Interviewer: The target is a PF10052 family protein from Bacteriovoracales, possibly just one domain of it, and the binder is a nanobody.

The target sequence: MSEELSLPEQLKSQIDRAHWKLLEDHHKRGALLLVSLTEDLVDVGVAIAQDNVQKIKELLDNGHLIRTTEELVAGFDKEENLEFNFIIIQPYVLIQNVKESEDMQ

The starting nanobody: QVQLVESGGGLVQPGGSLRLSCAASGSDFGIFRWGWYRQAPGEQRESVASMRNSGRTNYADSVKGRFTISRDNAKNTVALQMNSLKPEDTAVYYCHAAVLTSSGREDYWGQGTQVTVSS

Modelled complex:
Amino acid sequence: MSEELSLPEQLKSQIDRAHWKLLEDHHKRGALLLVSLTEDLVDVGVAIAQDNVQKIKELLDNGHLIRTTEELVAGFDKEENLEFNFIIIQPYVLIQNVKESEDMQ
Amino acid sequence: QVQLVESGGGLVQPGGSLRLSCAASGSDFGIFRWGWYRQAPGEQRESVASMRNSGRTNYADSVKGRFTISRDNAKNTVALQMNSLKPEDTAVYYCHAAVLTSSGREDYWGQGTQVTVSS
């Protein structure tokens, strides 16, 4: 496997899927970010990895990227089978709800 | 930054078992992807087992059913249980951790521990 993948390719290869209970501790350490379904998870990850301040500010201002809150995660805790697609860019963990088309394995 | 120290290698008879352990120091243990690699003299280093942050594992075909990777987040350790060992498993085994940062992918390696399977 080549170690010289582009940043977008590296992030795409790292997309993983996990039950909420695996991810919840990242909220406790203040590192969990929720990405809107209208955004490409890889594109948001690239913006964070490259410290693209203007893009990040835009995503925060329009609500397409948010830091999780106690109220939001309390809702997640009530769902028995809640899973997210996620990527990790230290120190952050980016999560995104699973799209309906992804459930058709 | 993370530092990795392997232990548990040694000499074992064919059919025997060993458990390798990797102690990790540093912060944010829970965000790393973990793996074990091995290298025999004159060979390229090859992946043996890996574990994504989700806990999903992958194994080289030559070790499936015999080796098990696991982690203990409370102790900051990663282990490789090796059963039904064969002479061809003889190699230096390396613990590996990886994470993506704003500076790119960062990989961390231990110093390695020798496993020798011989009668």
């Amino acid at each position: 496997m080549s170690e010289e993948l582009s940043l977008p390719e590296q992030l795409k290869s790292q997309i993983d899927r996990a039950h909420w209970k695996l991810l919840e501790d990242h909220h406790k350490r203040g590192a969990l970010l929720l990405v809107s379904l209208t955004e490409d998870l890889v594109d948001v990850g690239v913006a964070i990895a490259q410290d693209n301040v203007q893009k990040i500010k835009e995503l925060l201002d329009n609500g397409h990227l948010i830091r999780t809150t106690e109220e939001l995660v309390a809702g997640f805790d009530k769902e028995e089978n809640l899973e997210f697609n996620f990527i990790i860019i230290q120190p952050y963990v980016l999560i995104q709800n699973v799209k309906e088309s992804e459930d058709m394995q | 930054q993370v530092q990795l120290v392997e232990s548990g290698g040694g000499l074992v008879q064919p059919g025997g078992s060993l458990r390798l352990s990797c102690a990790a120091s540093g912060s944010d243990f829970g965000i790393f992807r973990w793996g074990w690699y091995r290298q025999a003299p004159g060979e390229q280093r090859e992946s043996v087992a890996s574990m994504r942050n989700s806990g999903r594992t992958n194994y080289a075909d030559s070790v499936k059913g015999r080796f098990t990777i696991s982690r203990d987040n409370a102790k900051n350790t990663v282990a490789l249980q090796m059963n039904s060992l064969k002479p061809e498993d003889t190699a230096v085994y390396y613990c590996h951790a990886a994470v993506l940062t704003s500076s790119g992918r960062e990989d961390y390696w231990g110093q390695g521990t020798q496993v020798t399977v011989s009668s």

Where does it sit?

Designer: Across a patch of helices and strands. Binder CDR2 lies by target Asp16 and Phe86, CDR1 by Ile88 and Gln90, and CDR3 by Leu11, Gln14 and Gln90. Numbering is sequential along each chain, without an antibody scheme. All structures and outcomes here are computed, and nothing is measured experimentally. Each variant alters the nanobody and is compared with the best design so far.

Interviewer: What does Leu100 to Glu do in CDR3?

Designer: It comes out behind in the prediction. Leu100 rests against target Leu11 and Gln14 and makes a backbone hydrogen bond with Gln90. The variant has no reliable placement on the target, perhaps because a negative charge is costly beside the hydrophobic Leu11.

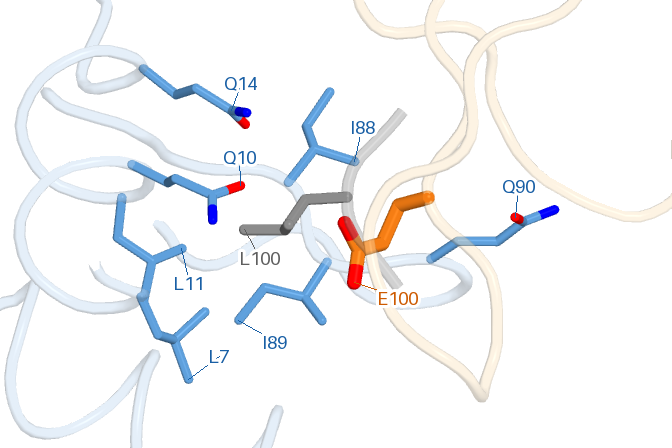
Leu100 to Glu on the earlier pose, with the old side chain gray, the new one orange and target residues including Leu11, Gln14 and Gln90 blue. These views use one predicted model apiece and draw its polar contacts as dashes; the text goes by what most predictions agree on, which may be fewer bonds.

Interviewer: How about Arg52 to Ser, Asn53 to Arg and Ser54 to Lys, all in CDR2?

Designer: The predicted effect is negative. Arg52 hydrogen-bonds to the backbone of target Ser13 and Ile15 and forms a salt bridge with Asp16. Asn53 touches target Phe86 and Ile88, and Ser54 hydrogen-bonds to Asp16. With all three replaced, the binding position is uncertain, and no single substitution can be blamed.

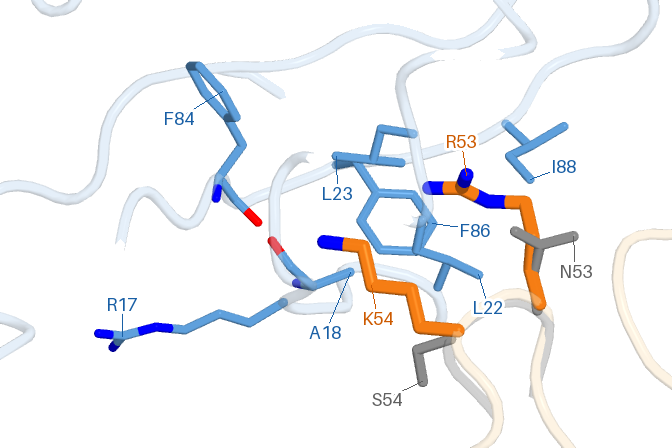
Asn53 to Arg and Ser54 to Lys on the earlier pose, near target Leu22, Phe86 and Ile88.

Interviewer: And Ser102 to Trp in CDR3?

Designer: That is predicted to weaken binding. Ser102 only grazes target Ala49 and Ile89, and with tryptophan no dependable arrangement emerges. Its large, rigid ring may be hard to accommodate.

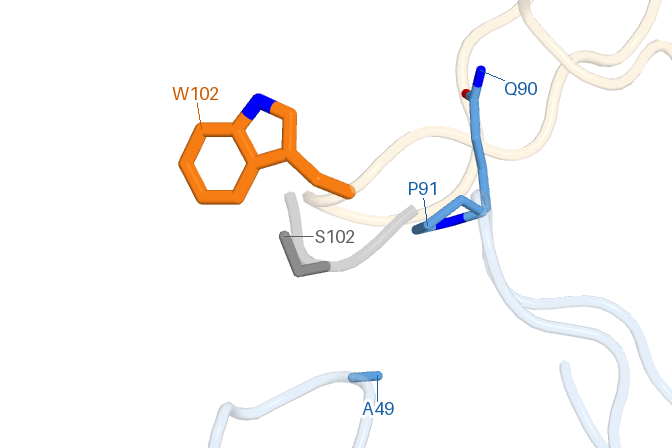
Ser102 to Trp on the earlier pose, near target Ala49, Gln90 and Pro91.

Interviewer: What about its neighbor, Thr101 to Leu?

Designer: The prediction puts it behind. Thr101 lies against target Gln90, whereas the leucine variant cannot be placed with confidence. Threonine's compact, partly polar side chain may suit that glutamine better.

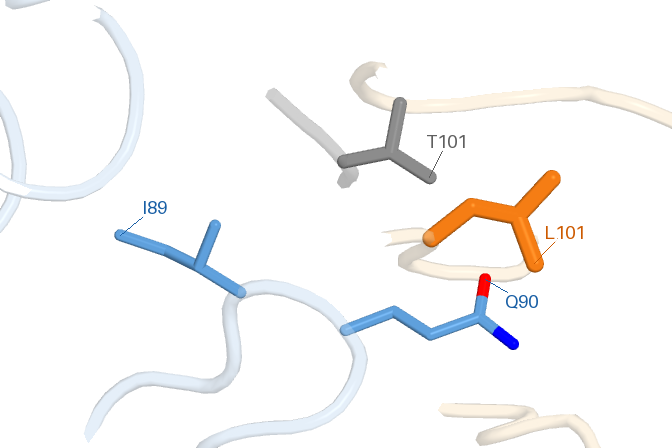
Thr101 to Leu on the earlier pose, beside target Ile89 and Gln90.

Interviewer: In CDR1, what happens with Asp28 to His?

Designer: Predicted binding weakens. Asp28 just brushes target Arg29, yet the variant's docking is unresolved. Losing a negative charge near arginine could matter, though so faint a contact explains little.

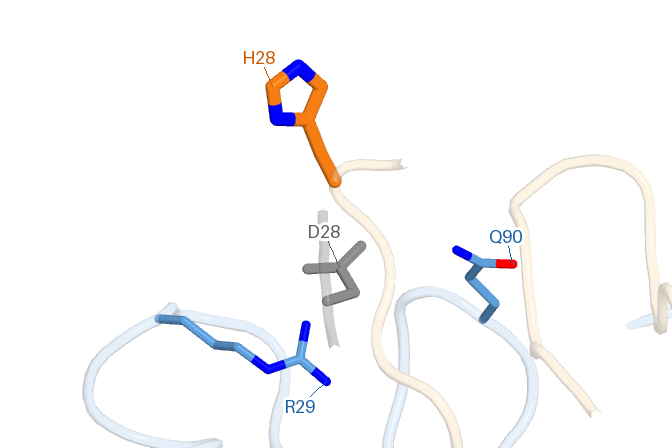
Asp28 to His on the earlier pose, with target Arg29 and Gln90.

Interviewer: How does Leu100 to Ile fare?

Designer: It comes out ahead in the prediction and becomes the best design so far. Isoleucine keeps the contacts with target Leu11 and Gln14 and the backbone bond with Gln90, and also reaches Gln10. Its branching may fit this helix more closely, although binder Arg56 loses a hydrogen bond to the backbone of target Arg17.

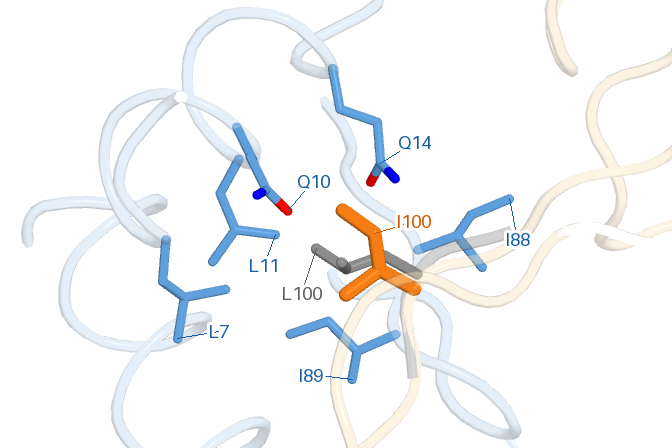
Leu100 to Ile beside target Gln10, Leu11 and Gln14.

Interviewer: What of Ser27 to Lys and Phe32 to Leu in CDR1, with Asn53 to Asp?

Designer: Together their predicted effect is negative. The nanobody sits differently, and position 27 still has no lasting contact. Position 32 trades a light touch on target Gln90 for Phe86. Asp53 leaves target Phe86 and Ile88 for Leu22 and a hydrogen bond to the His19 backbone, and lies near Glu83, where like charges may repel.

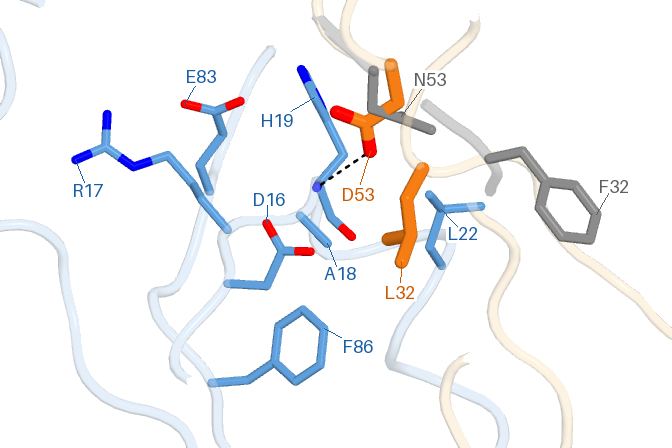
Asn53 to Asp and Phe32 to Leu, with the old binder overlaid on the new pose, near target His19, Leu22, Glu83 and Phe86.

Interviewer: And Ser102 to Met?

Designer: It falls far behind in the prediction. In the Ile100 design, Ser102 nestles against target Ala49. The methionine variant has no trustworthy placement, and that one contact does not explain so large a drop.

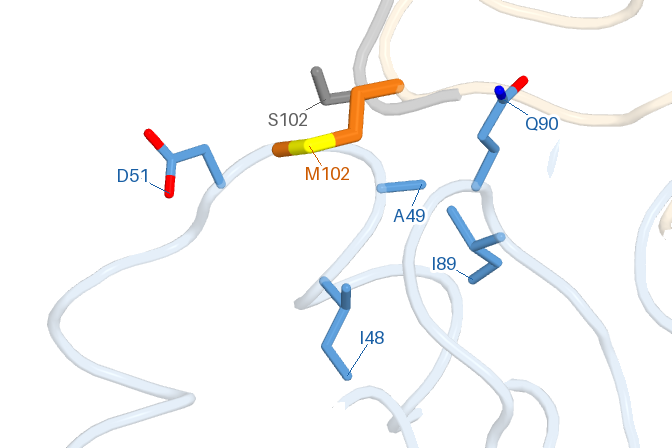
Ser102 to Met near target Ile48, Ala49 and Asp51.

Interviewer: What about Phe32 to Val with Asn53 to Ala?

Designer: The pair is predicted to weaken binding greatly. Phe32 skims target Gln90, and Asn53 contacts Phe86 and Ile88. Shrinking both leaves the complex ill-defined, possibly through lost packing, but their effects cannot be separated.

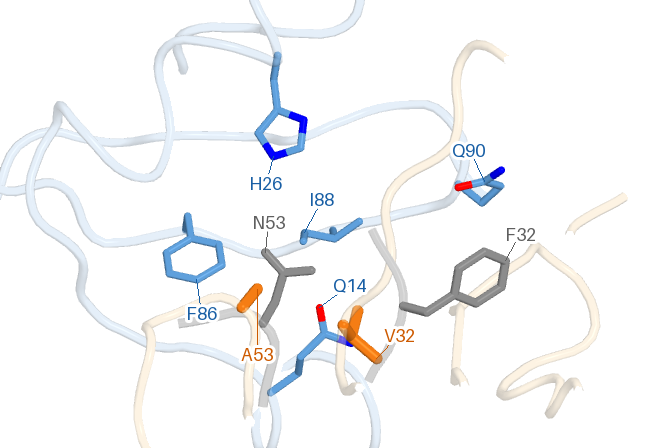
Asn53 to Ala and Phe32 to Val near target Phe86, Ile88 and Gln90.

Interviewer: How does Ile31 to Asp do in CDR1?

Designer: The predicted effect is strongly negative. Ile31 leans on target Ile88 and Gln90, and the variant finds no clear seat. In this design, aspartate apparently fails to make up for the hydrophobic contact it replaces.

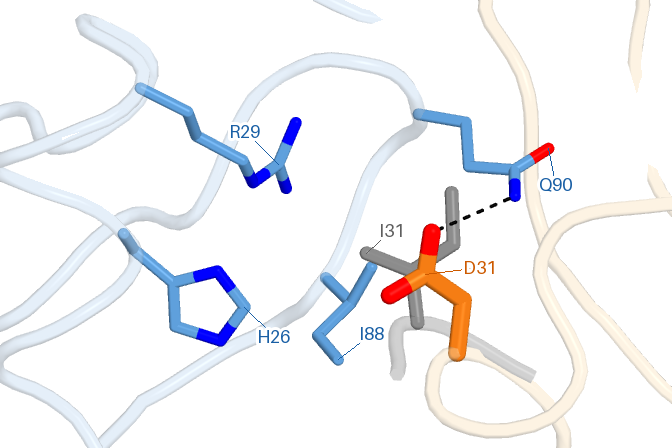
Ile31 to Asp among target Arg29, Ile88 and Gln90.

Interviewer: And Arg33 to Asn in CDR1, with Ser102 to Asp?

Designer: That variant comes out far behind in the prediction. Arg33 lightly touches target Gln14, and Ser102 meets Ala49. Afterwards, the interface is too uncertain to read. Either the shorter reach at 33 or a charge beside the target's alanine could contribute.

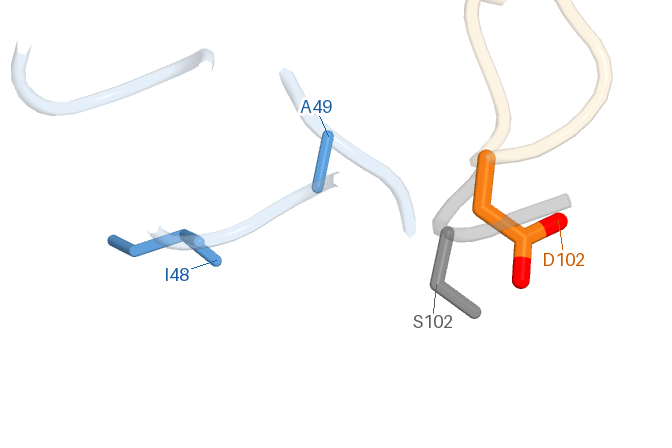
Ser102 to Asp beside target Ile48 and Ala49.

Interviewer: What comes of Ile31 to Glu, Arg33 to Lys and Ser102 to Ala?

Designer: Predicted binding weakens sharply. The original residues touch target Ile88 and Gln90, Gln14, and Ala49, respectively. The variant gives no credible complex, so the contacts cannot show which substitution matters.

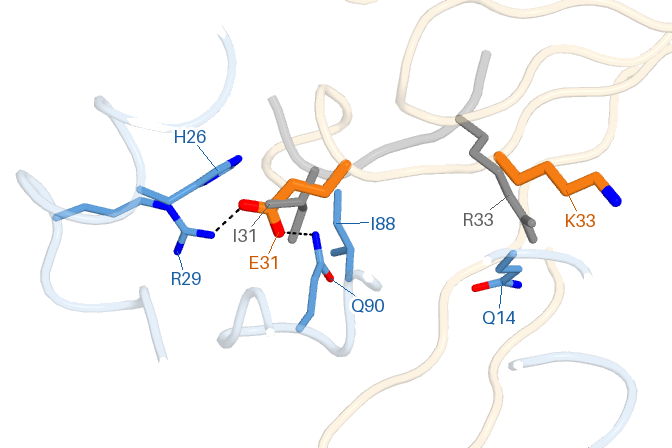
Ile31 to Glu and Arg33 to Lys near target Gln14, Arg29, Ile88 and Gln90.

Interviewer: How about Ile100 to Gln, Ser102 to Met and Arg105 to Lys, all in CDR3?

Designer: They are predicted to strengthen binding, and all three carry forward. Gln100 keeps target Leu11 and the backbone bond with Gln90, exchanging Gln10 and Gln14 for Ile89. Met102 leaves Ala49 to lie against target Ile48, Asp51, Pro91 and Tyr92, and forms its own backbone bond with Gln90. Lys105, like the arginine, only grazes target Gln10.

Elsewhere, binder Arg33 gains a hydrogen bond to target Gln14, and binder Asn53 a backbone bond to Asp16. Binder Ser54 and Val99 lose packing against target Asp16 and Gln90, respectively. Flexible, hydrophobic methionine plausibly suits its new surroundings, but alone it fares badly, so the credit belongs to the combination.

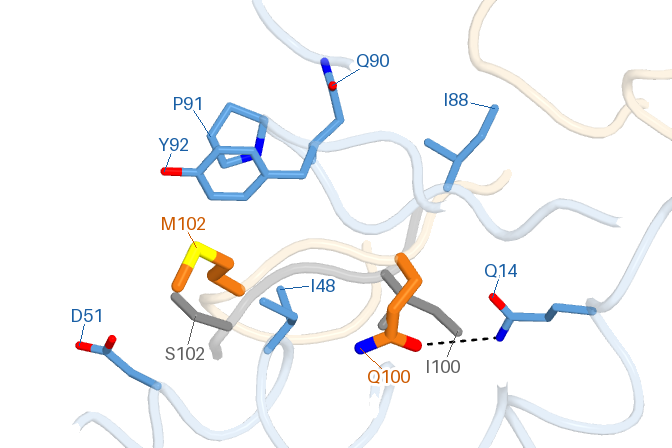
Ile100 to Gln and Ser102 to Met near target Ile48, Gln90, Pro91 and Tyr92.

Interviewer: What about Ile31 to Met, Arg52 to Leu and Thr101 to Pro?

Designer: The prediction places that far behind. Ile31 and Thr101 both touch target Gln90, while Arg52 hydrogen-bonds to the backbone of Ser13 and Ile15. The variant's placement is unreliable. Leucine's side chain cannot donate those bonds, and proline may distort CDR3, but neither is tested alone.

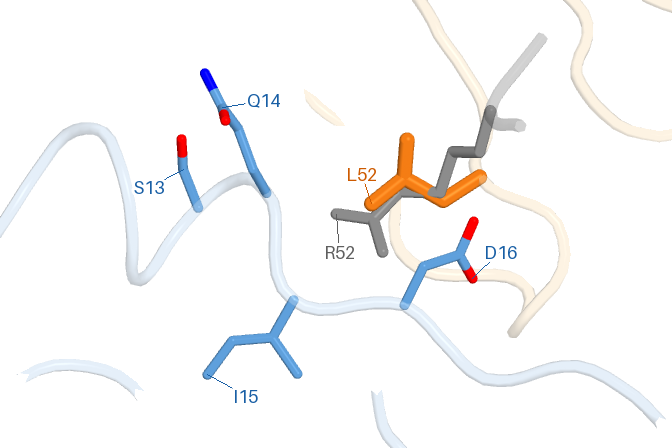
Arg52 to Leu beside target Ser13, Ile15 and Asp16.

Interviewer: And Thr101 to Tyr?

Designer: The predicted effect is large and negative. Threonine's contact with target Gln90 gives way to an unresolved interface. Taken with leucine, this suggests little room for bulk at 101.

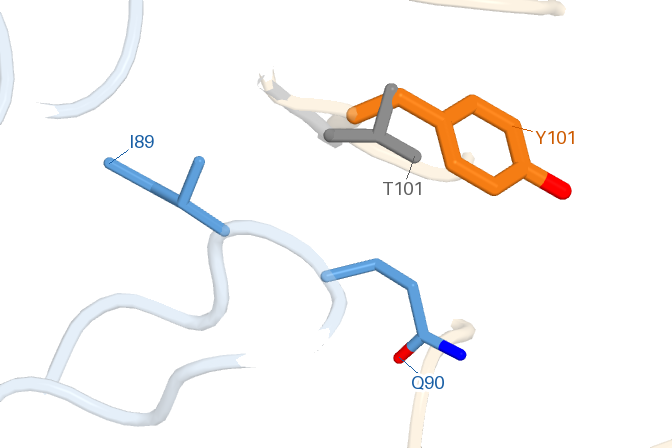
Thr101 to Tyr beside target Ile89 and Gln90.

Interviewer: What does Ile31 to Asp do in the present design?

Designer: Here it comes out ahead in the prediction and is kept. Ile31 touches only target Gln90, whereas Asp31 forms a salt bridge with Arg29, hydrogen-bonds to Gln90 and contacts both Ile88 and Gln90. Binder Val99 also regains its contact with target Gln90. Only the CDR3 substitutions distinguish this from the earlier Asp31 variant, so they may position the nanobody where the carboxylate can reach its partners.

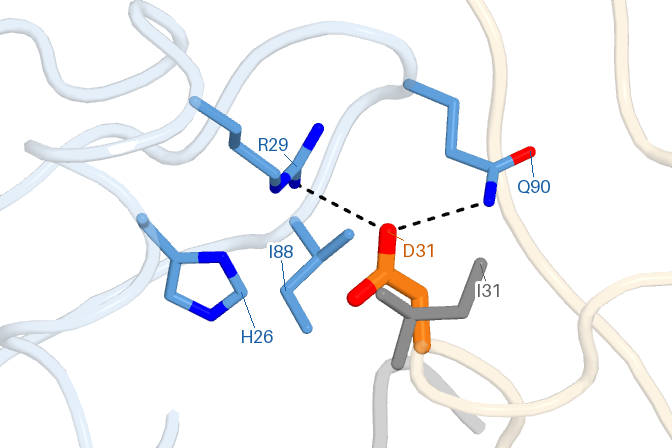
Ile31 to Asp with target His26, Arg29, Ile88 and Gln90.

Interviewer: And Arg52 to Lys with Lys105 to Leu?

Designer: The predicted effect is positive, and both stay. Lys52, still a positively charged donor, preserves the bonds to the backbone of target Ser13 and Ile15 and the contact with Asp16. Leu105 still only skims target Gln10. Binder Gln100 gains a hydrogen bond to target Gln14. However, binder Asp31 and Asn53 lose packing against target Gln90 and Phe86, respectively, and binder Arg56 loses its salt bridge with Asp16. These mixed changes do not clearly explain the gain.

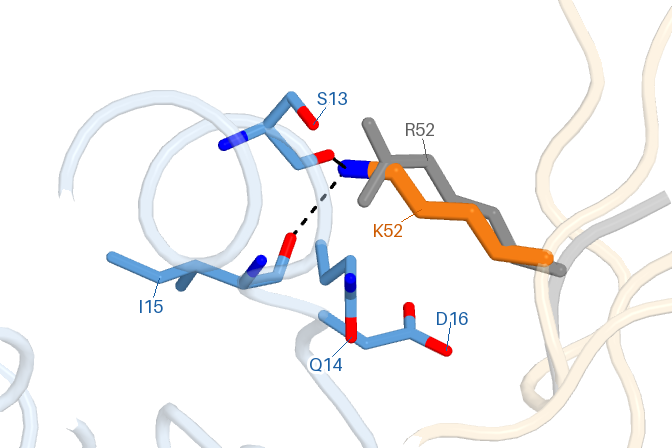
Arg52 to Lys beside target Ser13, Ile15 and Asp16.

Interviewer: Which design is best overall?

Designer: That last variant, which carries Asp31, Lys52, Gln100, Met102 and Leu105. It comes out far ahead of the start in the prediction, with a confidently modelled interface.

Its sequence: QVQLVESGGGLVQPGGSLRLSCAASGSDFGDFRWGWYRQAPGEQRESVASMKNSGRTNYADSVKGRFTISRDNAKNTVALQMNSLKPEDTAVYYCHAAVQTMSGLEDYWGQGTQVTVSS

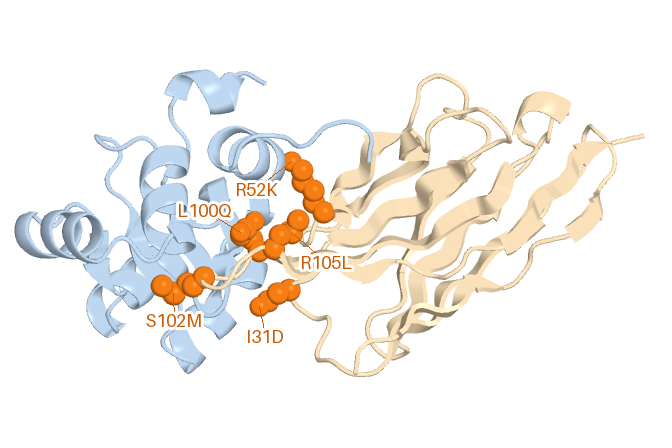
The whole final complex, with the target pale blue, the binder pale orange and side chains that differ from the start as orange spheres.

Interviewer: What does this target want from a binder?

Designer: The predictions favor a CDR3 that holds target Gln90 through backbone bonds from binder positions 100 and 102, with a compact threonine between them. Position 100 suits an uncharged side chain against target Leu11. With Gln100 and Lys or Leu at 105, methionine at 102 can reach target Ile48, Pro91 and Tyr92, and aspartate at 31 can pair with target Arg29.

They also favor a long, positive hydrogen-bond donor at binder position 52 for the backbone of target Ser13 and Ile15, small polar residues at 53 and 54 by target Asp16, and binder Arg33 facing target Gln14. They disfavor glutamate at 100, bulk at 101, tryptophan at 102, histidine at 28, and introducing Met102 or Asp31 without the accompanying CDR3 substitutions.